User: A phenylalanine sits among acidic residues at this site on a bacterial Lar family restriction alleviation protein. How does my 90-residue minibinder meet it?

Target: MDLKPICPVCGYSELPEPPYDEQGCASFEICPSCGTEFGYDDATKPAEQLRQAWLDRGAAWWSDRRRPPAGWSGSRQLEESGLLNPKS

Starting binder: GPTAEEIIEEIYIIIAEMDDVDEKIEALDEIFEFFENTDDIKLLTAAIKLFSQFYIIIRKDKKNIKQADKVRKIILKLKARKKELRKKKQ

A model of the two together, with the target as the first chain:
């Protein structure tokens, strides 16, 4: 169980809490970067599928209630996250 | 004797067999009342997972978005209580 406040779909690292707590209870937070609702979207589709859908939308910032960090790029965020080399 | 998880699983079966989504939500609302004042973090964790399973089930049908939101709000209340109990036990 990963307790870091990092989205496992897109790599956004400033979530207000981890997607799941130490007992596996979902946060039901929505990632402002990719729009994944933890406890729903990631329970019904694998992270790779959610990630590809977000990439197909241009890796765009999802939230209309939070602005992205200055200079933000979804593709750079994903590249820097290490999520694209899980085969090791 | 039966564990908290075993009791919760029996409740899941009963509610899952209901045909009507509003009936499921009413039952969940009644069960929430039993959990909202518990001091047992293990029981509360199992309850949150039970409600989360029903949230997924109900939300999958787009006509039930509003009903699903009622379940989500209950889950958030239980999670808030769980956080409070963990603070008091620390």

Advisor: Binder S52 and Y55 on helix 3 and I75 on helix 4 gather around that residue, target F28, while basic side chains reach the target's acids. All structures and binding effects here are predicted by computer, not measured in a laboratory. Each variant builds on the best so far, the working design.

User: What about D to S at position 40, K to Q at position 60 and R to I at position 86? Binder D40, in a loop, has no steady partner, K60 grazes target Y40 and T44, and R86 pairs with target E22.

Advisor: This comes out ahead in the prediction and becomes the working design. Q60 rests against target Y40, I86 brushes target Q23, and S40 stays free. Closer packing on the tyrosine may help, though no substitution is isolated.

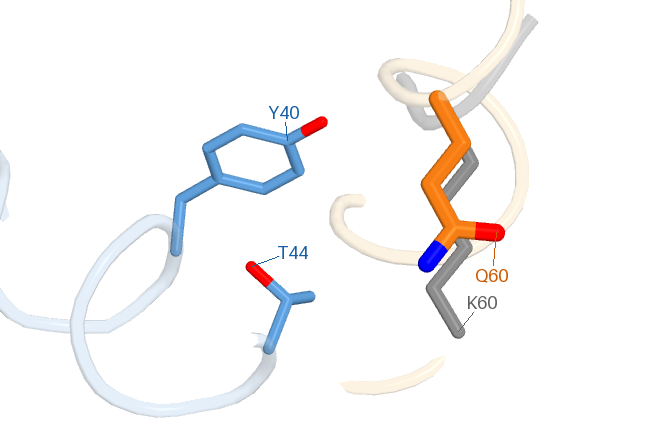
K to Q at position 60 beside target Y40 and T44, with the old side chain gray, the new orange and the target blue. In every panel, a dashed line is a polar contact in that particular model; a bond that most other predictions lack is treated as absent in the text.

User: And K to D at position 79 with I to F at position 86? K79 hydrogen-bonds to the backbone of target A26 and lies against S27; I86 grazes target Q23.

Advisor: The pair is predicted to be very harmful. F86 settles against target Q23, but D79 loses the backbone bond and sits near target D21, where like charges probably repel.

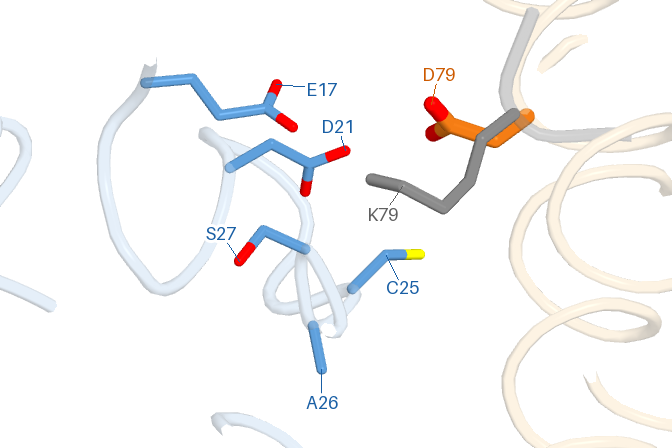
K to D at position 79, near target D21, A26 and S27.

User: What of I to M at position 56 and R to N at position 72? I56 touches target Y40 and A43; R72 bonds to target F28's backbone and forms a salt bridge with E37.

Advisor: It comes out far behind, with no reliable placement on the target. Asparagine is probably too short to replace arginine's backbone bond, and lacks its charge.

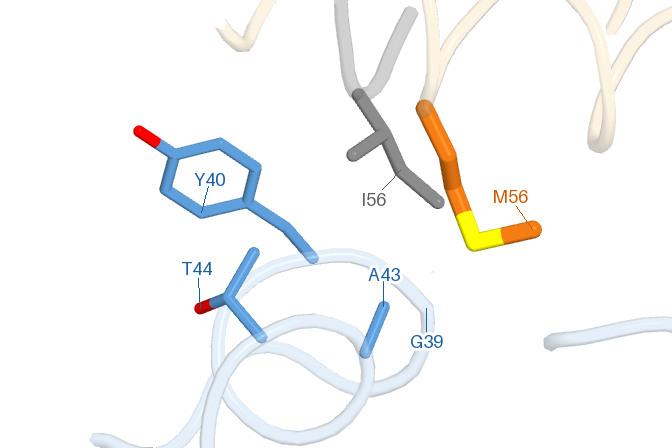
I to M at position 56, near target Y40 and A43.

User: Consider Y to Q at position 55, R to N at position 59 and Q to K at position 60. All three old residues touch target Y40. Y55 also meets target F28 and hydrogen-bonds to E37, R59's salt-bridge partner.

Advisor: These are predicted to be very harmful, and the binder's placement becomes uncertain. Removing an aromatic ring and a positive charge plausibly undoes the contacts around target E37.

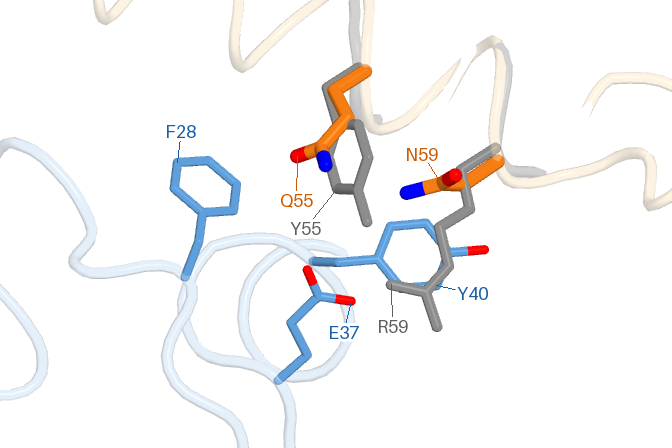
Y to Q at position 55 and R to N at position 59, overlaid on the earlier pose beside target F28, E37 and Y40.

User: How about S to M at position 52 and K to R at position 83? S52 sits against target F28, and K83 pairs with target E17.

Advisor: The variant comes out behind. M52 meets target C25 and A26 instead, R83 has no steady partner, and binder T45 and K49 lose target C25. Methionine may be too bulky here.

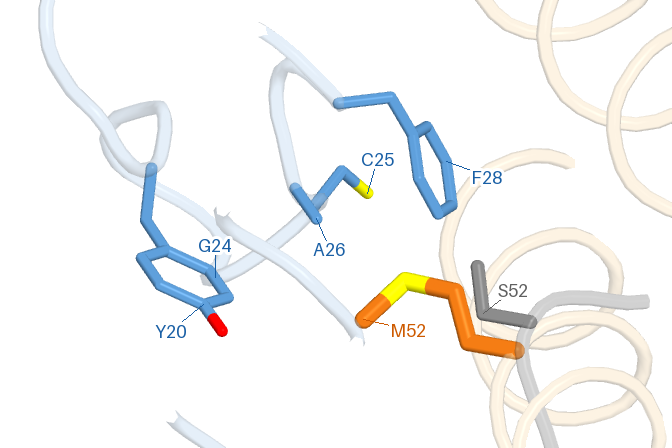
S to M at position 52, near target C25, A26 and F28.

User: Take T to M at position 45, R to I at position 72 and K to Y at position 79. T45 touches target Q23 and C25, R72 holds target F28 and E37, and K79 meets target A26 and S27.

Advisor: That falls far behind in the prediction, without a dependable pose. Losing two basic residues that bond to the target's backbone is a likely cause.

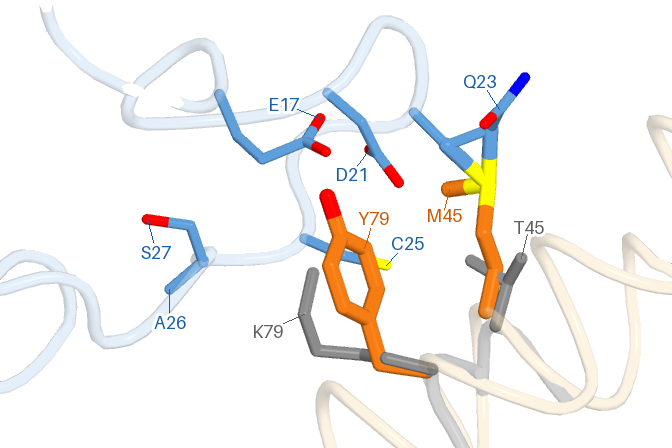
K to Y at position 79 and T to M at position 45, near target Q23, C25, A26 and S27.

User: What about I to E at position 48, I to M at position 56 and Q to M at position 60? I48 touches target C25, I56 target Y40 and A43, and Q60 target Y40.

Advisor: Together they are predicted to be harmful. E48 and M60 keep those partners, but E48 approaches acidic target D21, M56 shifts to target F28, and binder Y55 loses target Y40. Repulsion and disturbed packing could both contribute.

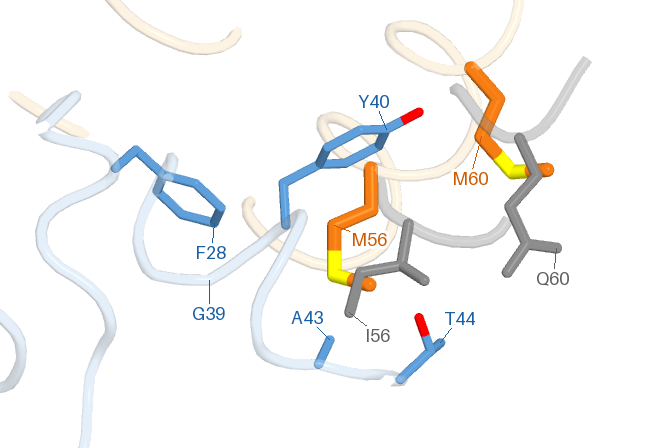
I to M at position 56 and Q to M at position 60, near target F28, Y40 and A43.

User: And I to A at position 56 with K to A at position 83? The isoleucine meets target Y40 and A43, the lysine target E17.

Advisor: This comes out far behind. A56 only skims target G39 and Y40, and the salt bridge disappears. Alanine seems too short for either job, though their shares are unknown.

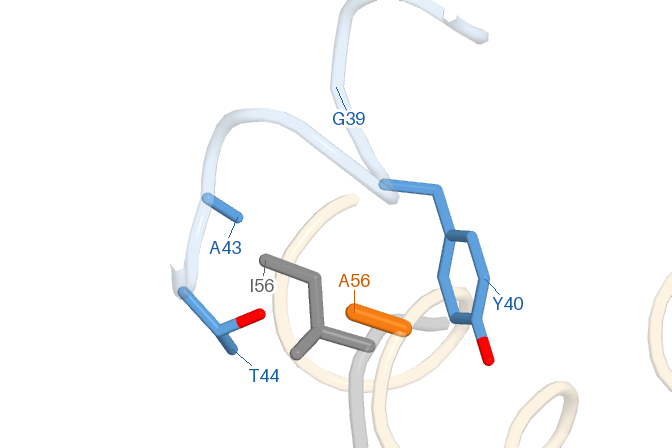
I to A at position 56, near target G39, Y40 and A43.

User: What follows from I to M at position 48, Y to Q at position 55 and I to F at position 86? I48 touches target C25, Y55 spans target F28, E37 and Y40, and I86 grazes target Q23.

Advisor: The set is predicted to be very harmful. M48 keeps its contact and F86 has none, while Q55 hardly reaches target F28, G39 and Y40. Binder I56 and Q60 also lose target Y40. New polar contacts elsewhere apparently cannot replace the ring's broad surface.

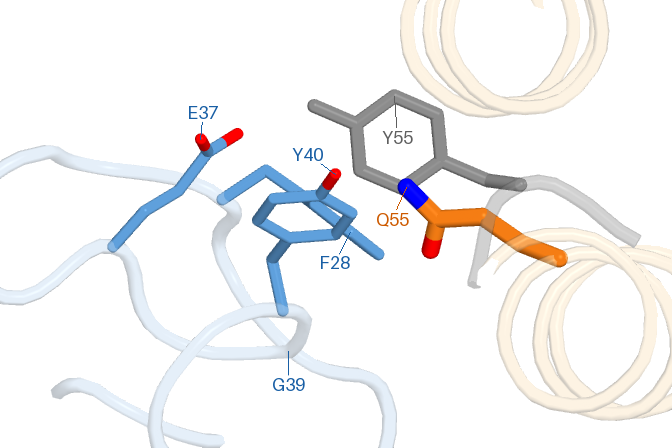
Y to Q at position 55, near target F28, E37 and Y40.

User: How do Q to M at position 60 and I to F at position 75 fare? The old residues touch target Y40 and F28, respectively.

Advisor: They come out far behind. M60 only grazes target Y40, F75 still meets target F28, and binder K49 loses target G24. The larger ring might shift the fit, but the contacts don't clearly explain so large a drop.

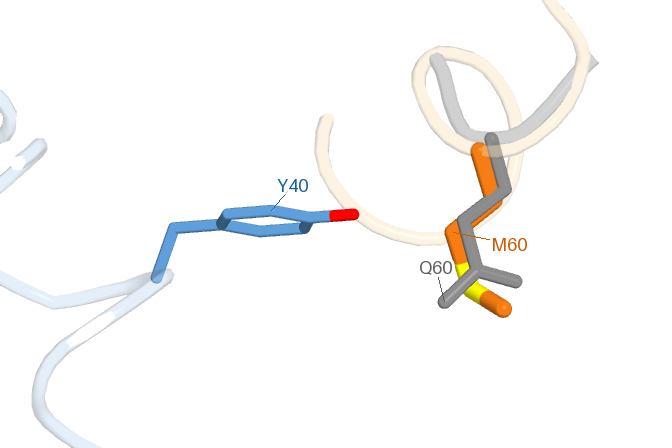
Q to M at position 60 beside target Y40, with the old binder overlaid on the new pose.

User: And K to M at position 49 with K to V at position 79? K49 bonds to target Q23's backbone and touches G24 and C25; K79 bonds to target A26's backbone and touches S27.

Advisor: These substitutions are predicted to be very harmful. M49 has no steady contact, and V79 merely brushes target A26. Neither side chain can donate a hydrogen bond or complement nearby acids, which probably matters for at least one.

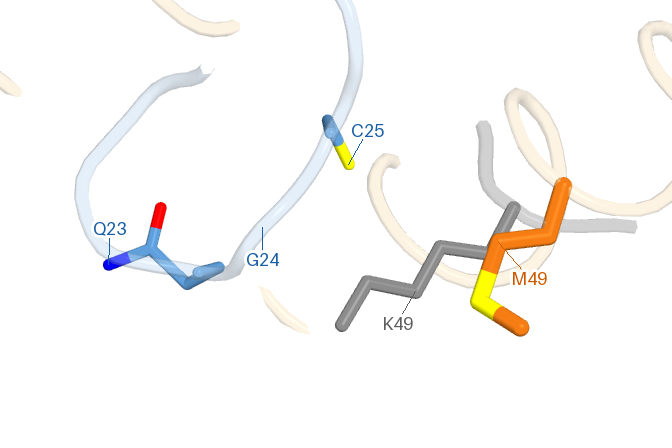
K to M at position 49, near target Q23, G24 and C25.

User: What about R to S at position 72 and K to R at position 83? R72 links target F28's backbone and E37; K83 pairs with target E17.

Advisor: The variant comes out far behind and finds no trustworthy pose. Every replacement of R72 has ended this way, suggesting an anchor, although it never changes alone.

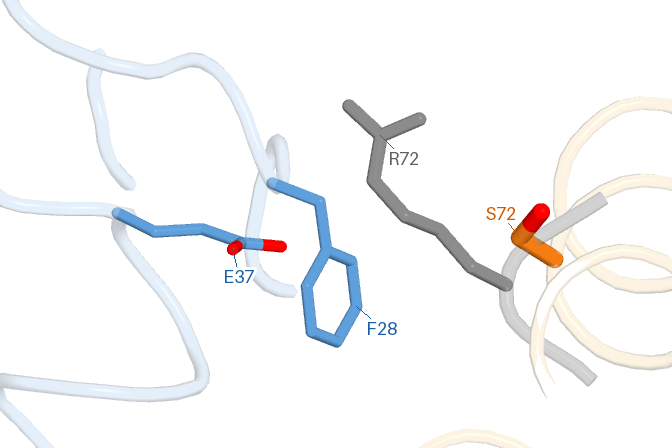
R to S at position 72, near target F28 and E37.

User: Consider T to I at position 45, Q to L at position 60 and K to Q at position 82. T45 touches target Q23 and C25, Q60 meets target Y40, and K82 pairs with target D21 and hydrogen-bonds to Q23.

Advisor: This is predicted to be very harmful. I45 keeps target Q23 and L60 target Y40, but Q82 makes only glancing contacts, and binder R72 loses its bridge to target E37. The lost charge pairing may be responsible.

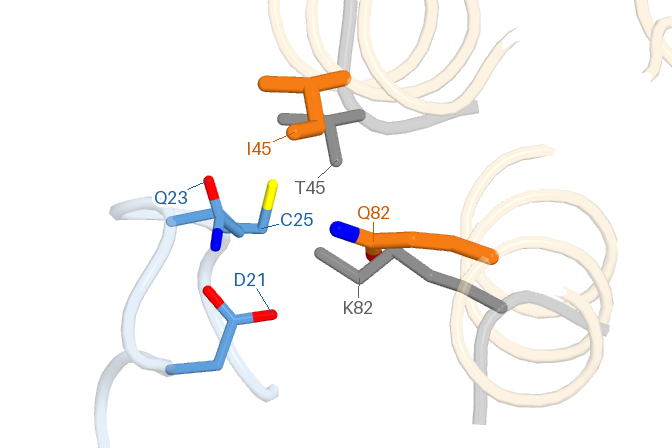
K to Q at position 82 and T to I at position 45, near target D21, Q23 and C25.

User: What of K to N at position 49, I to V at position 56 and I to M at position 57? K49 contacts target Q23 through C25, I56 meets target Y40 and A43, and I57 has no steady partner.

Advisor: They are predicted to be harmless, coming out about level, so the working design stays. N49 grazes target C25, V56 keeps target Y40, and M57 remains free. K49's backbone bond may be dispensable, or another substitution may offset its loss.

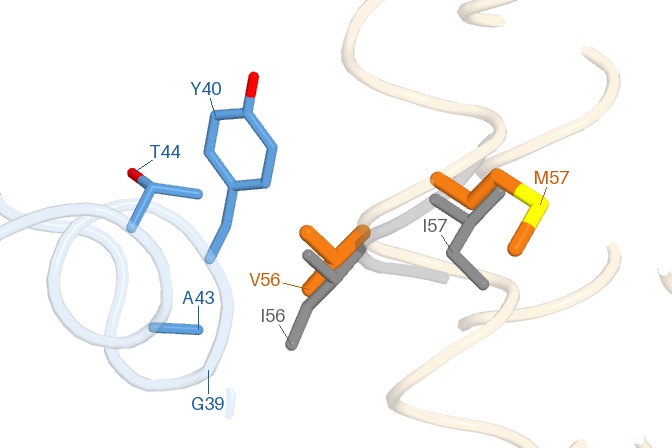
I to V at position 56 and I to M at position 57, near target Y40 and A43.

User: And I to T at position 56 with K to I at position 83? Again, I56 touches target Y40 and A43, and K83 pairs with target E17.

Advisor: In the prediction, that comes out far behind. T56 bonds to target G39's backbone, while I83 has no steady partner. The new bond probably cannot repay the lost packing and salt bridge.

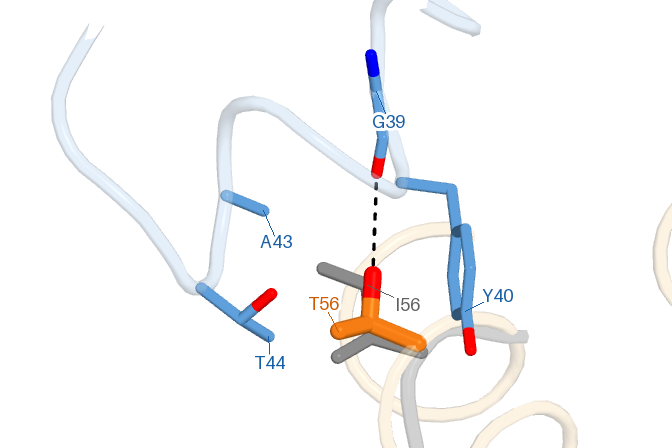
I to T at position 56, near target G39, Y40 and A43.

User: How about T to S at position 45 and R to K at position 59? T45 touches target Q23 and C25; R59 pairs with target E37 and lies against Y40.

Advisor: The pair is predicted to be helpful, and both join the working design. S45 keeps target Q23, K59 retains both partners, and binder K79 gains a bond to target S27's backbone. Smaller side chains of similar chemistry may let the helices settle better.

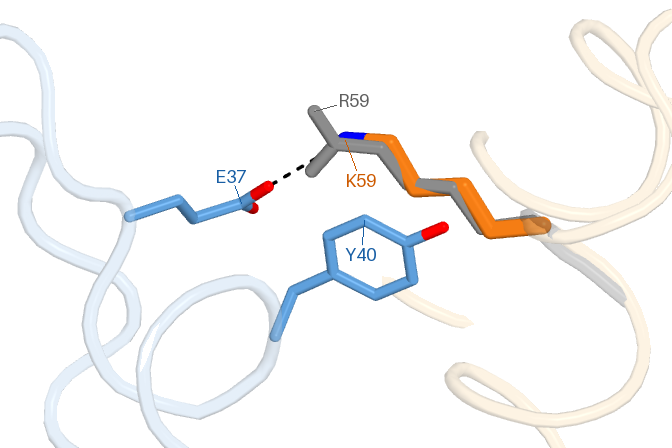
R to K at position 59, near target E37 and Y40.

User: What about S to A at position 52 and I to V at position 56? S52 touches target F28, and I56 now rests against target A43.

Advisor: This comes out ahead and becomes the working design. A52 keeps target F28, and V56 meets target Y40. Compact nonpolar side chains plausibly suit these aromatic surfaces, though neither substitution can take sole credit.

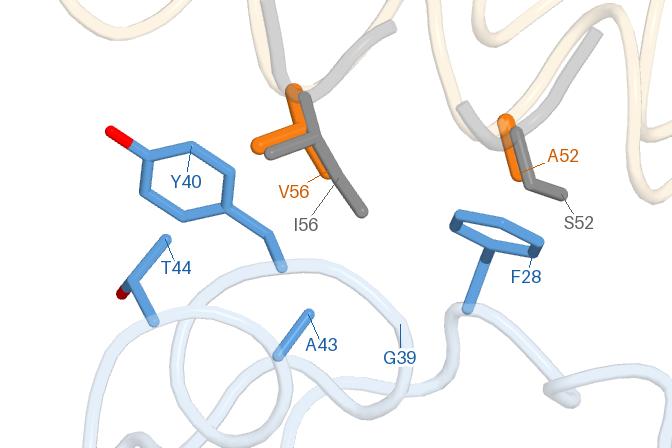
I to V at position 56 and S to A at position 52, near target F28, Y40 and A43.

User: And K to H at position 49 with K to N at position 82? K49 contacts target Q23 through C25; K82 pairs with target D21 and bonds to Q23.

Advisor: They are predicted to be very harmful. H49 has no steady contact, N82 just brushes target Q23, and binder K79 loses a salt bridge to target E17. Since an earlier variant tolerates losing K49, position 82 is the likelier cause.

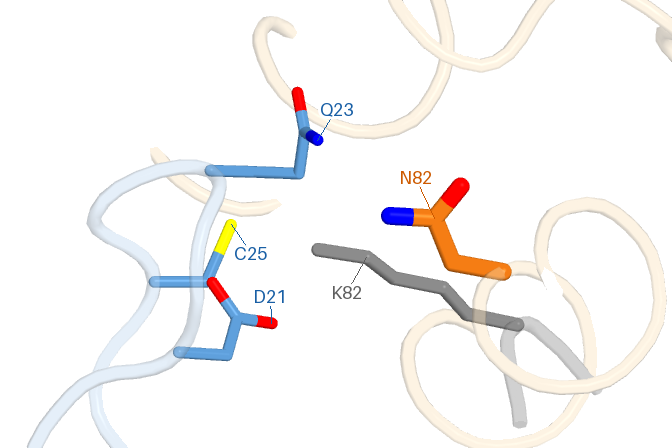
K to N at position 82, near target D21, Q23 and C25.

User: Which design is best overall, and what does this target want?

Advisor: The working design, carrying S40, S45, A52, V56, K59, Q60 and I86, comes out far ahead of the start, with a confidently predicted interface.

Its sequence: GPTAEEIIEEIYIIIAEMDDVDEKIEALDEIFEFFENTDSIKLLSAAIKLFAQFYVIIKQDKKNIKQADKVRKIILKLKARKKELIKKKQ

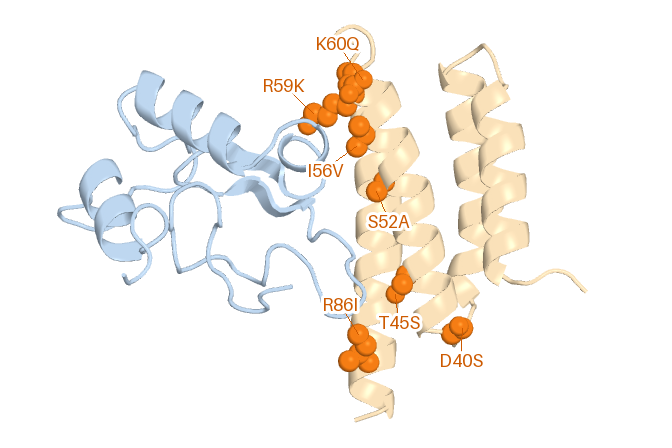
The whole complex, with the target pale blue, the binder pale orange and side chains that differ from the start as orange spheres.

The predictions favor close packing around target F28 and Y40: tyrosine at binder position 55, a small residue at 52, valine at 56, glutamine at 60 and isoleucine at 75. Around that they favor long, positive side chains: R72 and K59 for target E37, K82 for target D21, and K79 and K83 for target E17, with R72 and K79 also bonding to the target's backbone. Binder S45, I48 and K49 cover the target loop from Q23 to C25.

As far as combined substitutions can show, the predictions disfavor acids at binder positions 48 and 79, extra bulk at 52 and 75, alanine, threonine or methionine at 56, and giving up the ring at 55 or the positive charges at 72, 79, 82 and 83.